Mutations in a minibinder against a nuclear transport factor 2 family protein

The target is a nuclear transport factor 2 family protein from Gammaproteobacteria.

Target sequence: MDVSQTLIDLEMELVSPLARASVERIDALLSEGFEECGSSGKVITKADVMKAGGSIPEYSLSDFSVQMLGEGAALVKYRANTQGQNSYRSSVWVNYGNRWQMLHHQSTALPSDV

Starting binder sequence: SEAEEAYELAEEVVLALRKYDAKGGKASEEVRKELAEKLERIAKFFADETYFTNAFHSLATALEKGSKETLGEIAESLAEIMEDAGIPLKGLQ

Backbone model:
Amino acid sequence: MDVSQTLIDLEMELVSPLARASVERIDALLSEGFEECGSSGKVITKADVMKAGGSIPEYSLSDFSVQMLGEGAALVKYRANTQGQNSYRSSVWVNYGNRWQMLHHQSTALPSDV
Amino acid sequence: SEAEEAYELAEEVVLALRKYDAKGGKASEEVRKELAEKLERIAKFFADETYFTNAFHSLATALEKGSKETLGEIAESLAEIMEDAGIPLKGLQ
């Protein structure tokens, strides 16, 4: 399986109910330095994510773009829809020898396309 | 105005939960469903952020399906989440 498809599958897994119900799986997918930020402006850390509940609404991800940044680093970009709301997202993934982990996630809320 | 609508909904839900909590800690199935739907509406304003979307959705689920948390505890969790999102509920201090 190529790296691009692997990272796309991991992005889809991170918004799945099964993964979000598993503390061990979320811990494995996020690097220790993980941070994310969106329209609120609040910087959310791995520790914050690990405290969140496991319940998650349905997500639809599309329009993936994967760009290798060098050996063991990649930028993933995509569109997400949940509850009728669209966002454009980017993630930096790193692999230091044995697995891919998300280092950073950035999201921008998009206007609704009716 | 989207932040204002989210603020108004959250304030309404916190006040309602505190009211039912003070009256014996029970709310009818219909009231719990109504408040949960308002929480899901709040979640839509934060849909670009998985952390906040999940947090509001989890509170809605706790109301509809029941949980160990009291209605008062759910109200205070909501207030804390709104503060973390940068929208403090000033009138509820």

The structures are computed, and each mutation's effect is inferred from the predicted interface rather than measured.

Round 1 takes the starting design as the template and makes E49->N, in the binder loop between helices 2 and 3. Computed binding goes down. The mutation shortens the side chain and removes its negative charge, but neither design is placed reliably on the target, so no particular contact can be blamed.

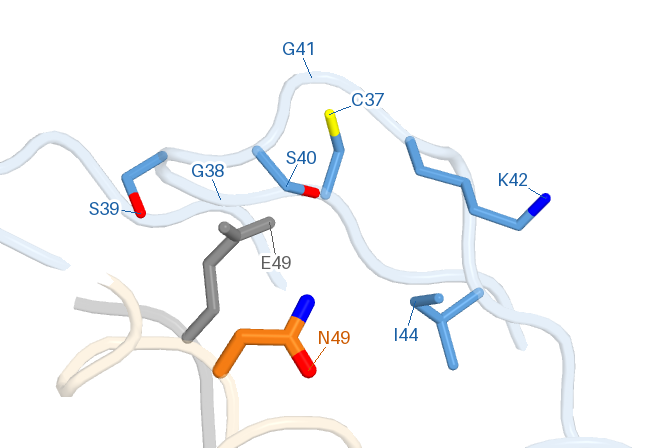
Binder mutation E49->N, with the old side chain in gray, the new one in orange, and target residues including G38, S39 and S40 in blue. Each close-up shows one of several predicted models, with close polar atoms joined by dashes; the description keeps to bonds found in a majority of the models.

Round 2 combines A47->Q and E49->M in that loop with A85->Y in helix 4. The modelled interface deteriorates relative to the start. Two alanines become bulkier and an acid becomes hydrophobic, yet the binding mode stays uncertain and the three effects cannot be separated.

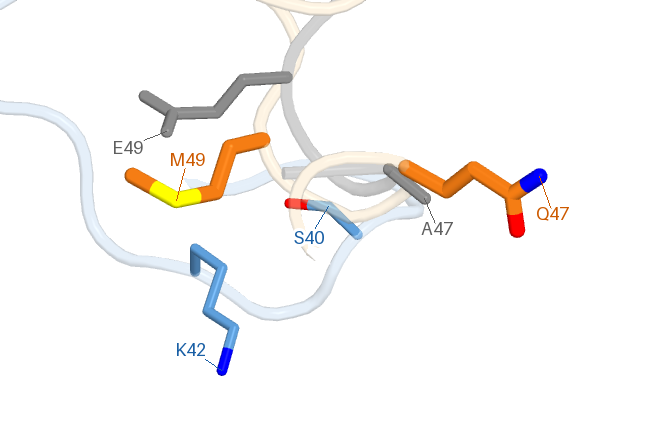
E49->M and A47->Q near target S40 and K42, with the old binder overlaid on the new pose.

In round 3, isoleucine enters through F52->I and T53->I in helix 3 and A79->I in helix 4, and computed binding drops. The binder gives up an aromatic ring and a hydroxyl for branched hydrocarbon. With no dependable model of the complex, it is unclear which change matters.

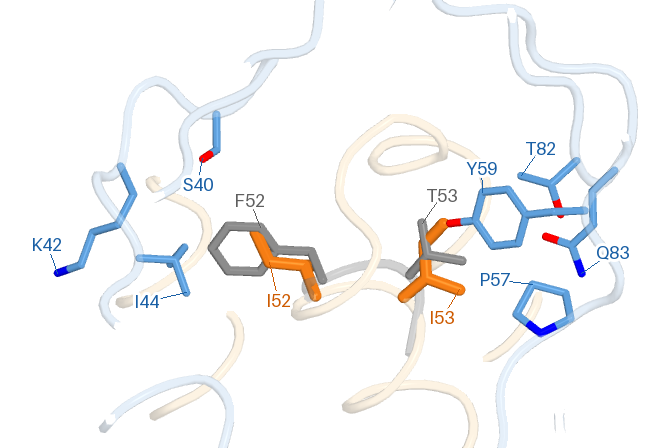
T53->I and F52->I, with target residues including S40, K42, I44, P57 and Y59.

Round 4 tests E49->H alone, and the modelled interface is poorer than that of the start. An imidazole ring replaces the loop's flexible acidic side chain, and the binder still finds no well-defined position on the target.

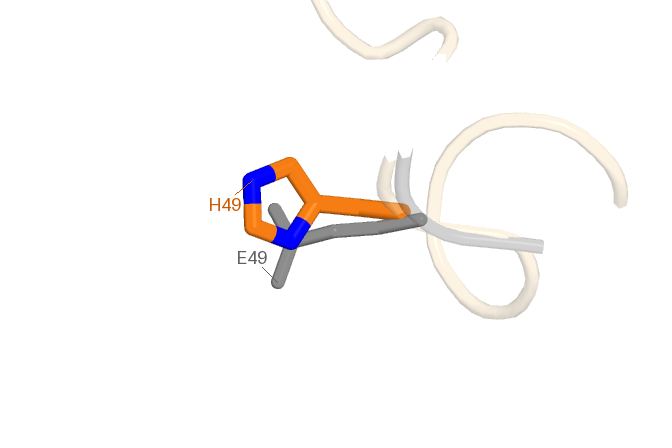
E49->H, with the old binder overlaid on the new pose and no target residue near enough to draw.

Round 5 makes K44->A in helix 2 together with N54->H and S58->E in helix 3. Computed binding falls. The binder becomes more negative and both helix 3 side chains grow, but its placement is too uncertain to offer a structural explanation.

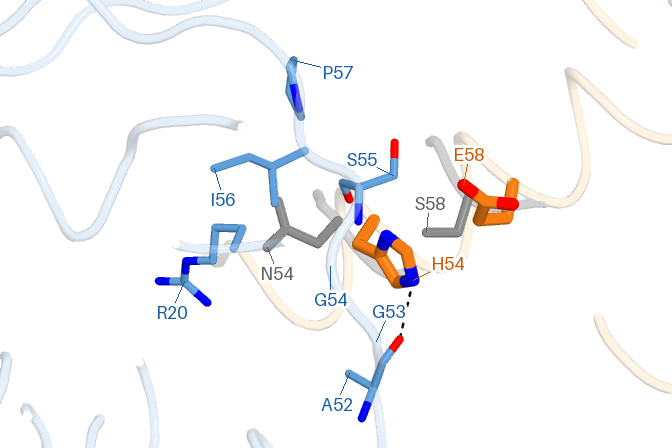
N54->H and S58->E beside target R20 and the stretch from A52 to P57.

With Y51->N in helix 3, round 6 sees the modelled interface deteriorate. Trading tyrosine for a small amide removes a broad surface that could be buried against a partner. That is only a chemical inference, since neither design docks convincingly.

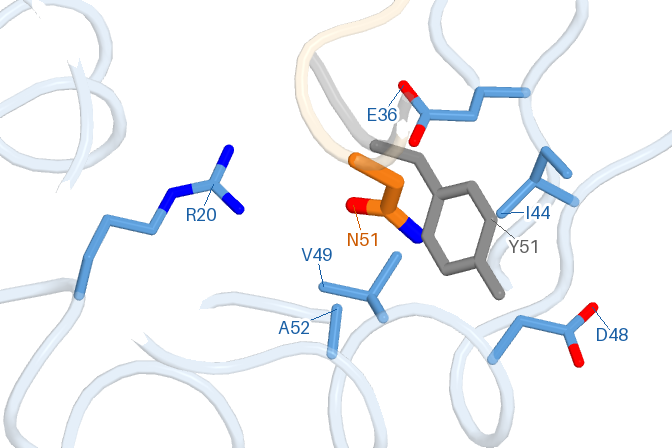
Y51->N, with target residues including I44, D48, V49 and A52.

Round 7 tries E49->S in the loop, and computed binding declines. Again there are no trustworthy contacts to compare. Asparagine, histidine and serine have each fared worse than glutamate here, which suggests that polarity alone cannot replace its reach or charge. The starting design remains the template.

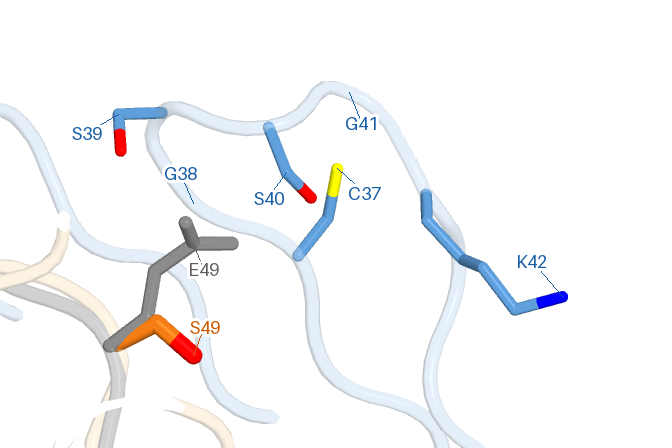
E49->S next to the target segment from C37 to K42.

Round 8 makes N54->S in helix 3, and the modelled interface improves. The binder now takes up a well-defined position, in which its S54 hydrogen bonds to the backbone of target S55. This target loop contains G53 and G54, and glycines leave the main chain accessible, so a short hydroxyl side chain plausibly fits against it better than a longer amide. The variant becomes the template.

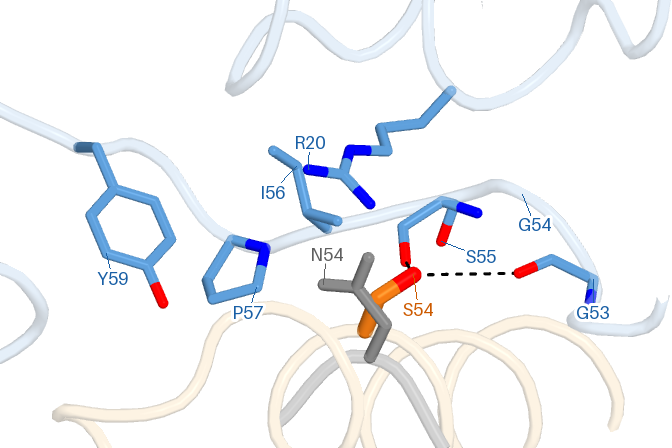
N54->S, with target residues including G53, G54, S55 and I56.

Round 9 brings together E40->G in helix 2 and the loop mutations A47->D and E49->M. Computed binding goes down sharply. In the template, binder E40 hydrogen bonds to target Q83, while binder A47 rests against target Q85 and bonds through its backbone to target R89. Binder E49 lies against target G38 and S40, hydrogen bonding to both backbones and to the S40 side chain.

The variant no longer has a reliable placement. Methionine cannot reproduce the carboxylate's hydrogen bonds, and a need for that network would also fit the earlier results at position 49. However, glycine may weaken helix 2 and aspartate may disturb the loop, so no single mutation can be held responsible. None is kept.

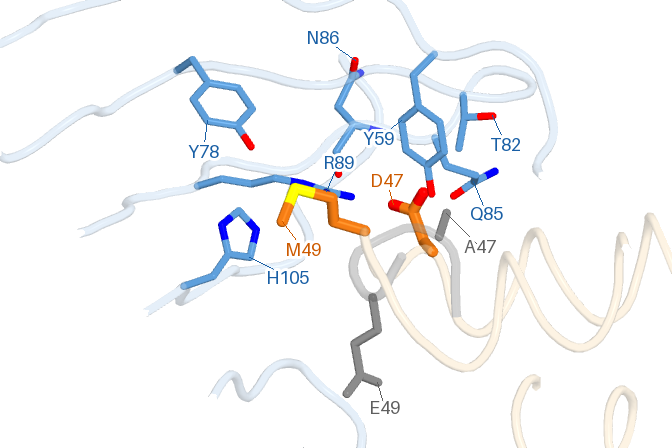
E49->M and A47->D, with the variant overlaid on the template's pose near target residues including T82, Q85 and R89.

In round 10, S58->T in helix 3 raises computed binding. Binder S58 hydrogen bonds to the backbones of target G53 and S55, whereas T58 keeps only the bond to S55, so the contacts do not explain the gain. Threonine's methyl group may restrict the hydroxyl to a useful orientation or bury a little more surface. T58 joins S54 in the template.

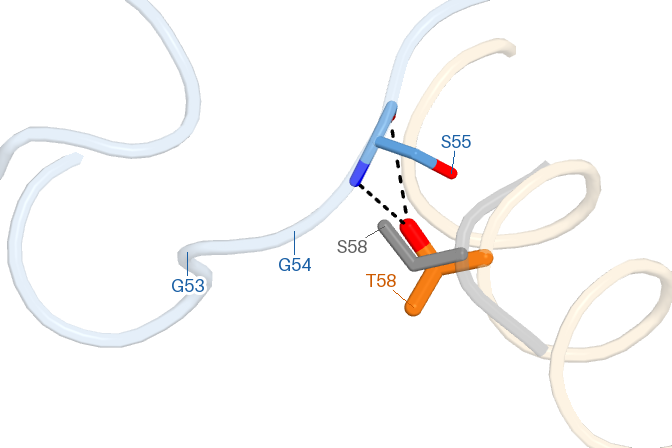
S58->T against target G53, G54 and S55.

Round 11 changes the same position with T58->Y, and the modelled interface worsens. Y58 leans on target S55, but the threonine's hydrogen bond to that residue's backbone is gone. Tyrosine probably holds its hydroxyl too far from the helix to serve a loop this close. The template keeps T58.

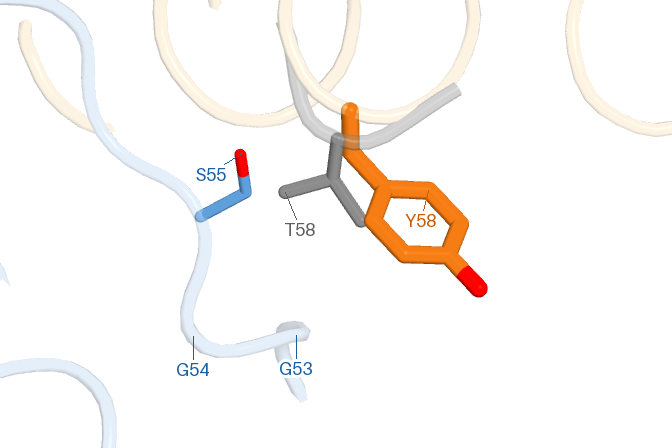
T58->Y beside target G53, G54 and S55.

Round 12 restores a starting residue in helix 3 with S54->N. Computed binding goes down. Binder N54 touches target I56 instead of making serine's hydrogen bond to the backbone of target S55. This agrees with round 8: serine is favored whether binder position 58 holds serine or threonine, apparently because it matches the loop's main chain. S54 stays.

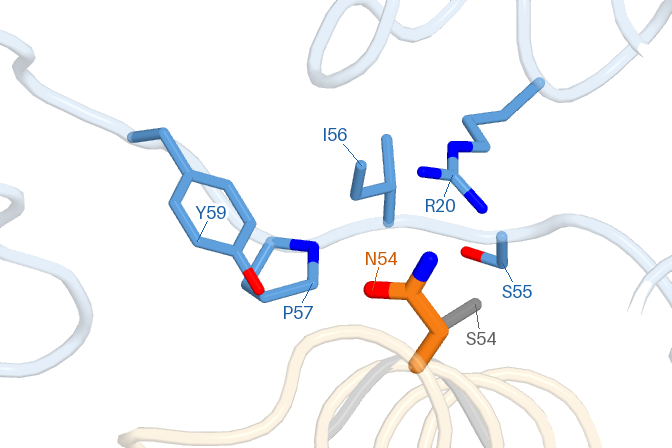
S54->N, with target R20, S55, I56, P57 and Y59.

Round 13 introduces A55->L and H57->W in helix 3, plus A79->I in helix 4. The modelled interface improves greatly. Binder A55 has no consistent partner, while the longer L55 reaches target A52. Binder W57 retains the histidine's packing against target S55, I56 and P57 and extends to target Q83, which it both touches and hydrogen bonds to. An indole seems suited to such a site, offering a wide face for nonpolar residues and an NH for a polar neighbor. Position 79 makes no lasting contact with the target before or after.

Elsewhere, binder D48 gains packing and a hydrogen bond with target S107, and binder T50 meets target R20, while the bond from binder E40 to target Q83 disappears. The contacts point toward W57 and L55, but no variant isolates either, and an indirect effect of I79 remains possible. All three mutations pass into the template.

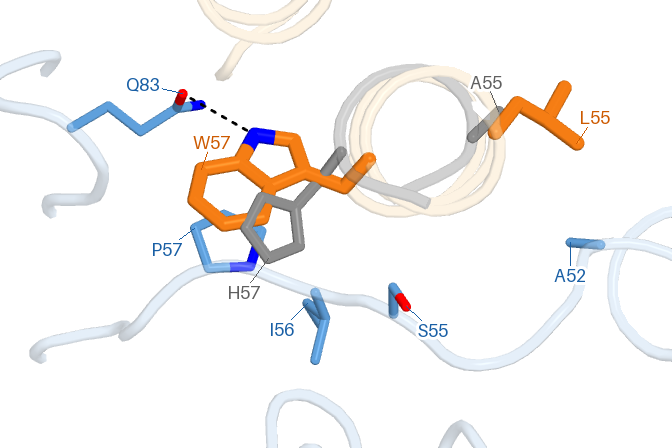
H57->W and A55->L, with target A52, S55, I56, P57 and Q83.

Round 14 places A43->Y in helix 2, and computed binding falls steeply. Binder A43 only grazes target Q83, whereas Y43 presses on both P57 and Q83 of the target. A salt bridge also forms between binder D84 and target K42. However, binder W57 loses its hydrogen bond to target Q83, and binder T50 loses both its bond and its packing with target Y59. The added ring seems to crowd a patch that W57 already occupies, disrupting contacts worth more than the new ones. The template keeps A43.

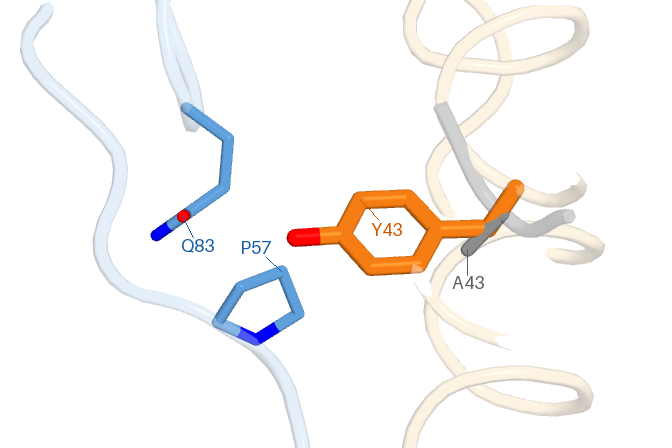
A43->Y next to target P57 and Q83.

Round 15 makes T50->M at the start of helix 3. The modelled interface deteriorates severely. Binder T50 sits against target R20 and Y59 and hydrogen bonds to target Y59 and R89. Methionine keeps that packing and extends it to target V15 and I56, but makes neither bond. Farther along the helix, binder Y51 loses touch with target V49, and binder T58 loses its bond to the backbone of target S55. The extra hydrophobic contact apparently cannot make up for the missing hydroxyl, and the longer side chain may also push the helix out of place. T50 is retained.

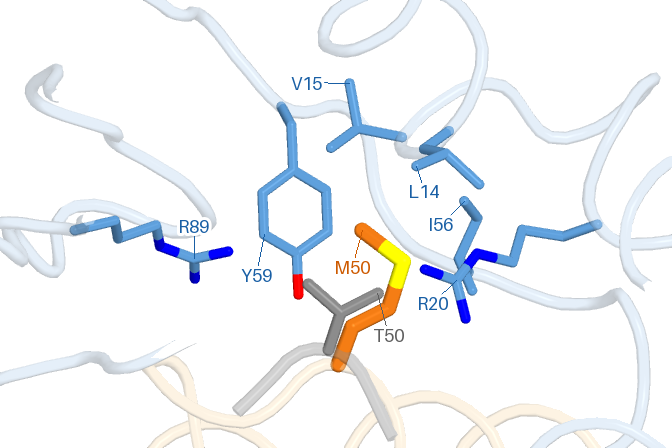
T50->M among target L14, V15, R20, I56, Y59 and R89.

In round 16, E40->N in helix 2, F52->D in helix 3 and A85->R in helix 4 together send computed binding far down. In the template, binder E40 only brushes target Q83 and binder A85 is at the edge of contact with target S40, while binder F52 rests on target S40, K42 and I44. The variant has no dependable position on the target. Replacing the phenyl ring with a short, charged side chain beside an isoleucine is a plausible cause, although the other two mutations may contribute. The template is unchanged.

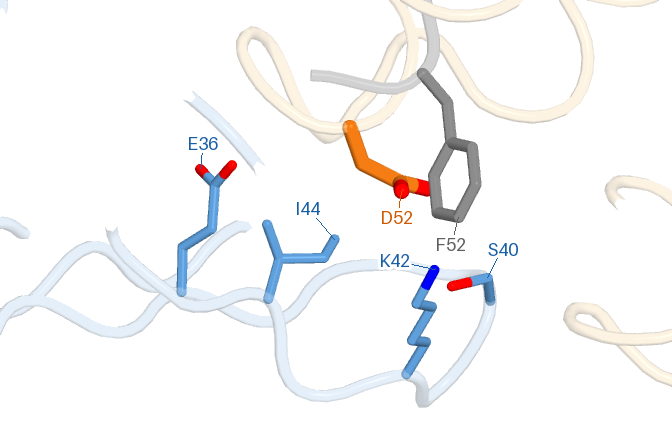
F52->D near target E36, S40, K42 and I44.

The best design overall is the one from round 13, which carries N54->S, A55->L, H57->W, S58->T and A79->I. Its modelled interface is far better than that of the start and is predicted with confidence.

Final binder sequence: SEAEEAYELAEEVVLALRKYDAKGGKASEEVRKELAEKLERIAKFFADETYFTSLFWTLATALEKGSKETLGEIAESLIEIMEDAGIPLKGLQ

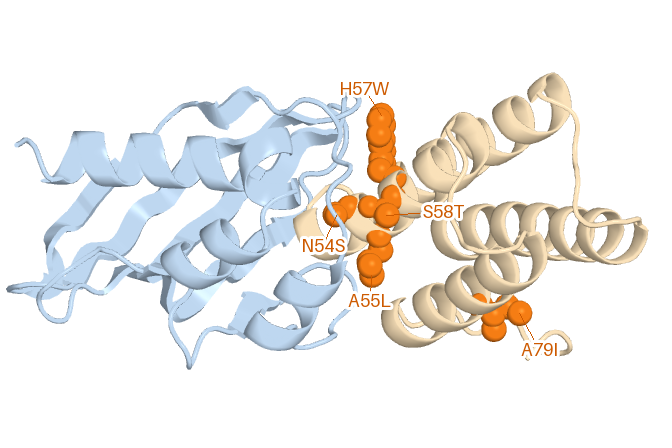
The whole final complex, with the target in pale blue, the binder in pale orange, and the side chains that differ from the start as orange spheres.

Against this target, the predictions favor an interface carried by binder helix 3 and the loop leading into it. The loop supplies a polar anchor. Binder E49 bonds to target G38 and S40, binder D48 bonds to target S39 and S107, and the backbones of binder A47 and D48 engage target R89. Glutamate is preferred to every replacement tried at position 49, and threonine at position 50 continues the network to target Y59 and R89.

Along helix 3, the predictions favor small hydroxyl side chains facing the target's glycine-rich loop. In the final model, binder S54 bonds to the backbone of target G53, having switched from S55, and binder T58 bonds to the backbone of target S55. Larger aromatic or hydrophobic residues flank them: binder Y51 and F52 around target I44, binder L55 on target A52, and binder W57 across target I56, P57 and Q83. The support for F52, L55 and W57 comes only from contacts and combined mutations.

The predictions argue against bulk at binder positions 43, 50, 54 and 58, against removing the rings at 51 and 52, and against giving up the carboxylate at 49. Wherever a larger side chain adds packing at the cost of the hydrogen bonds made by T50 or S54, or leaves position 58 without one, computed binding goes down.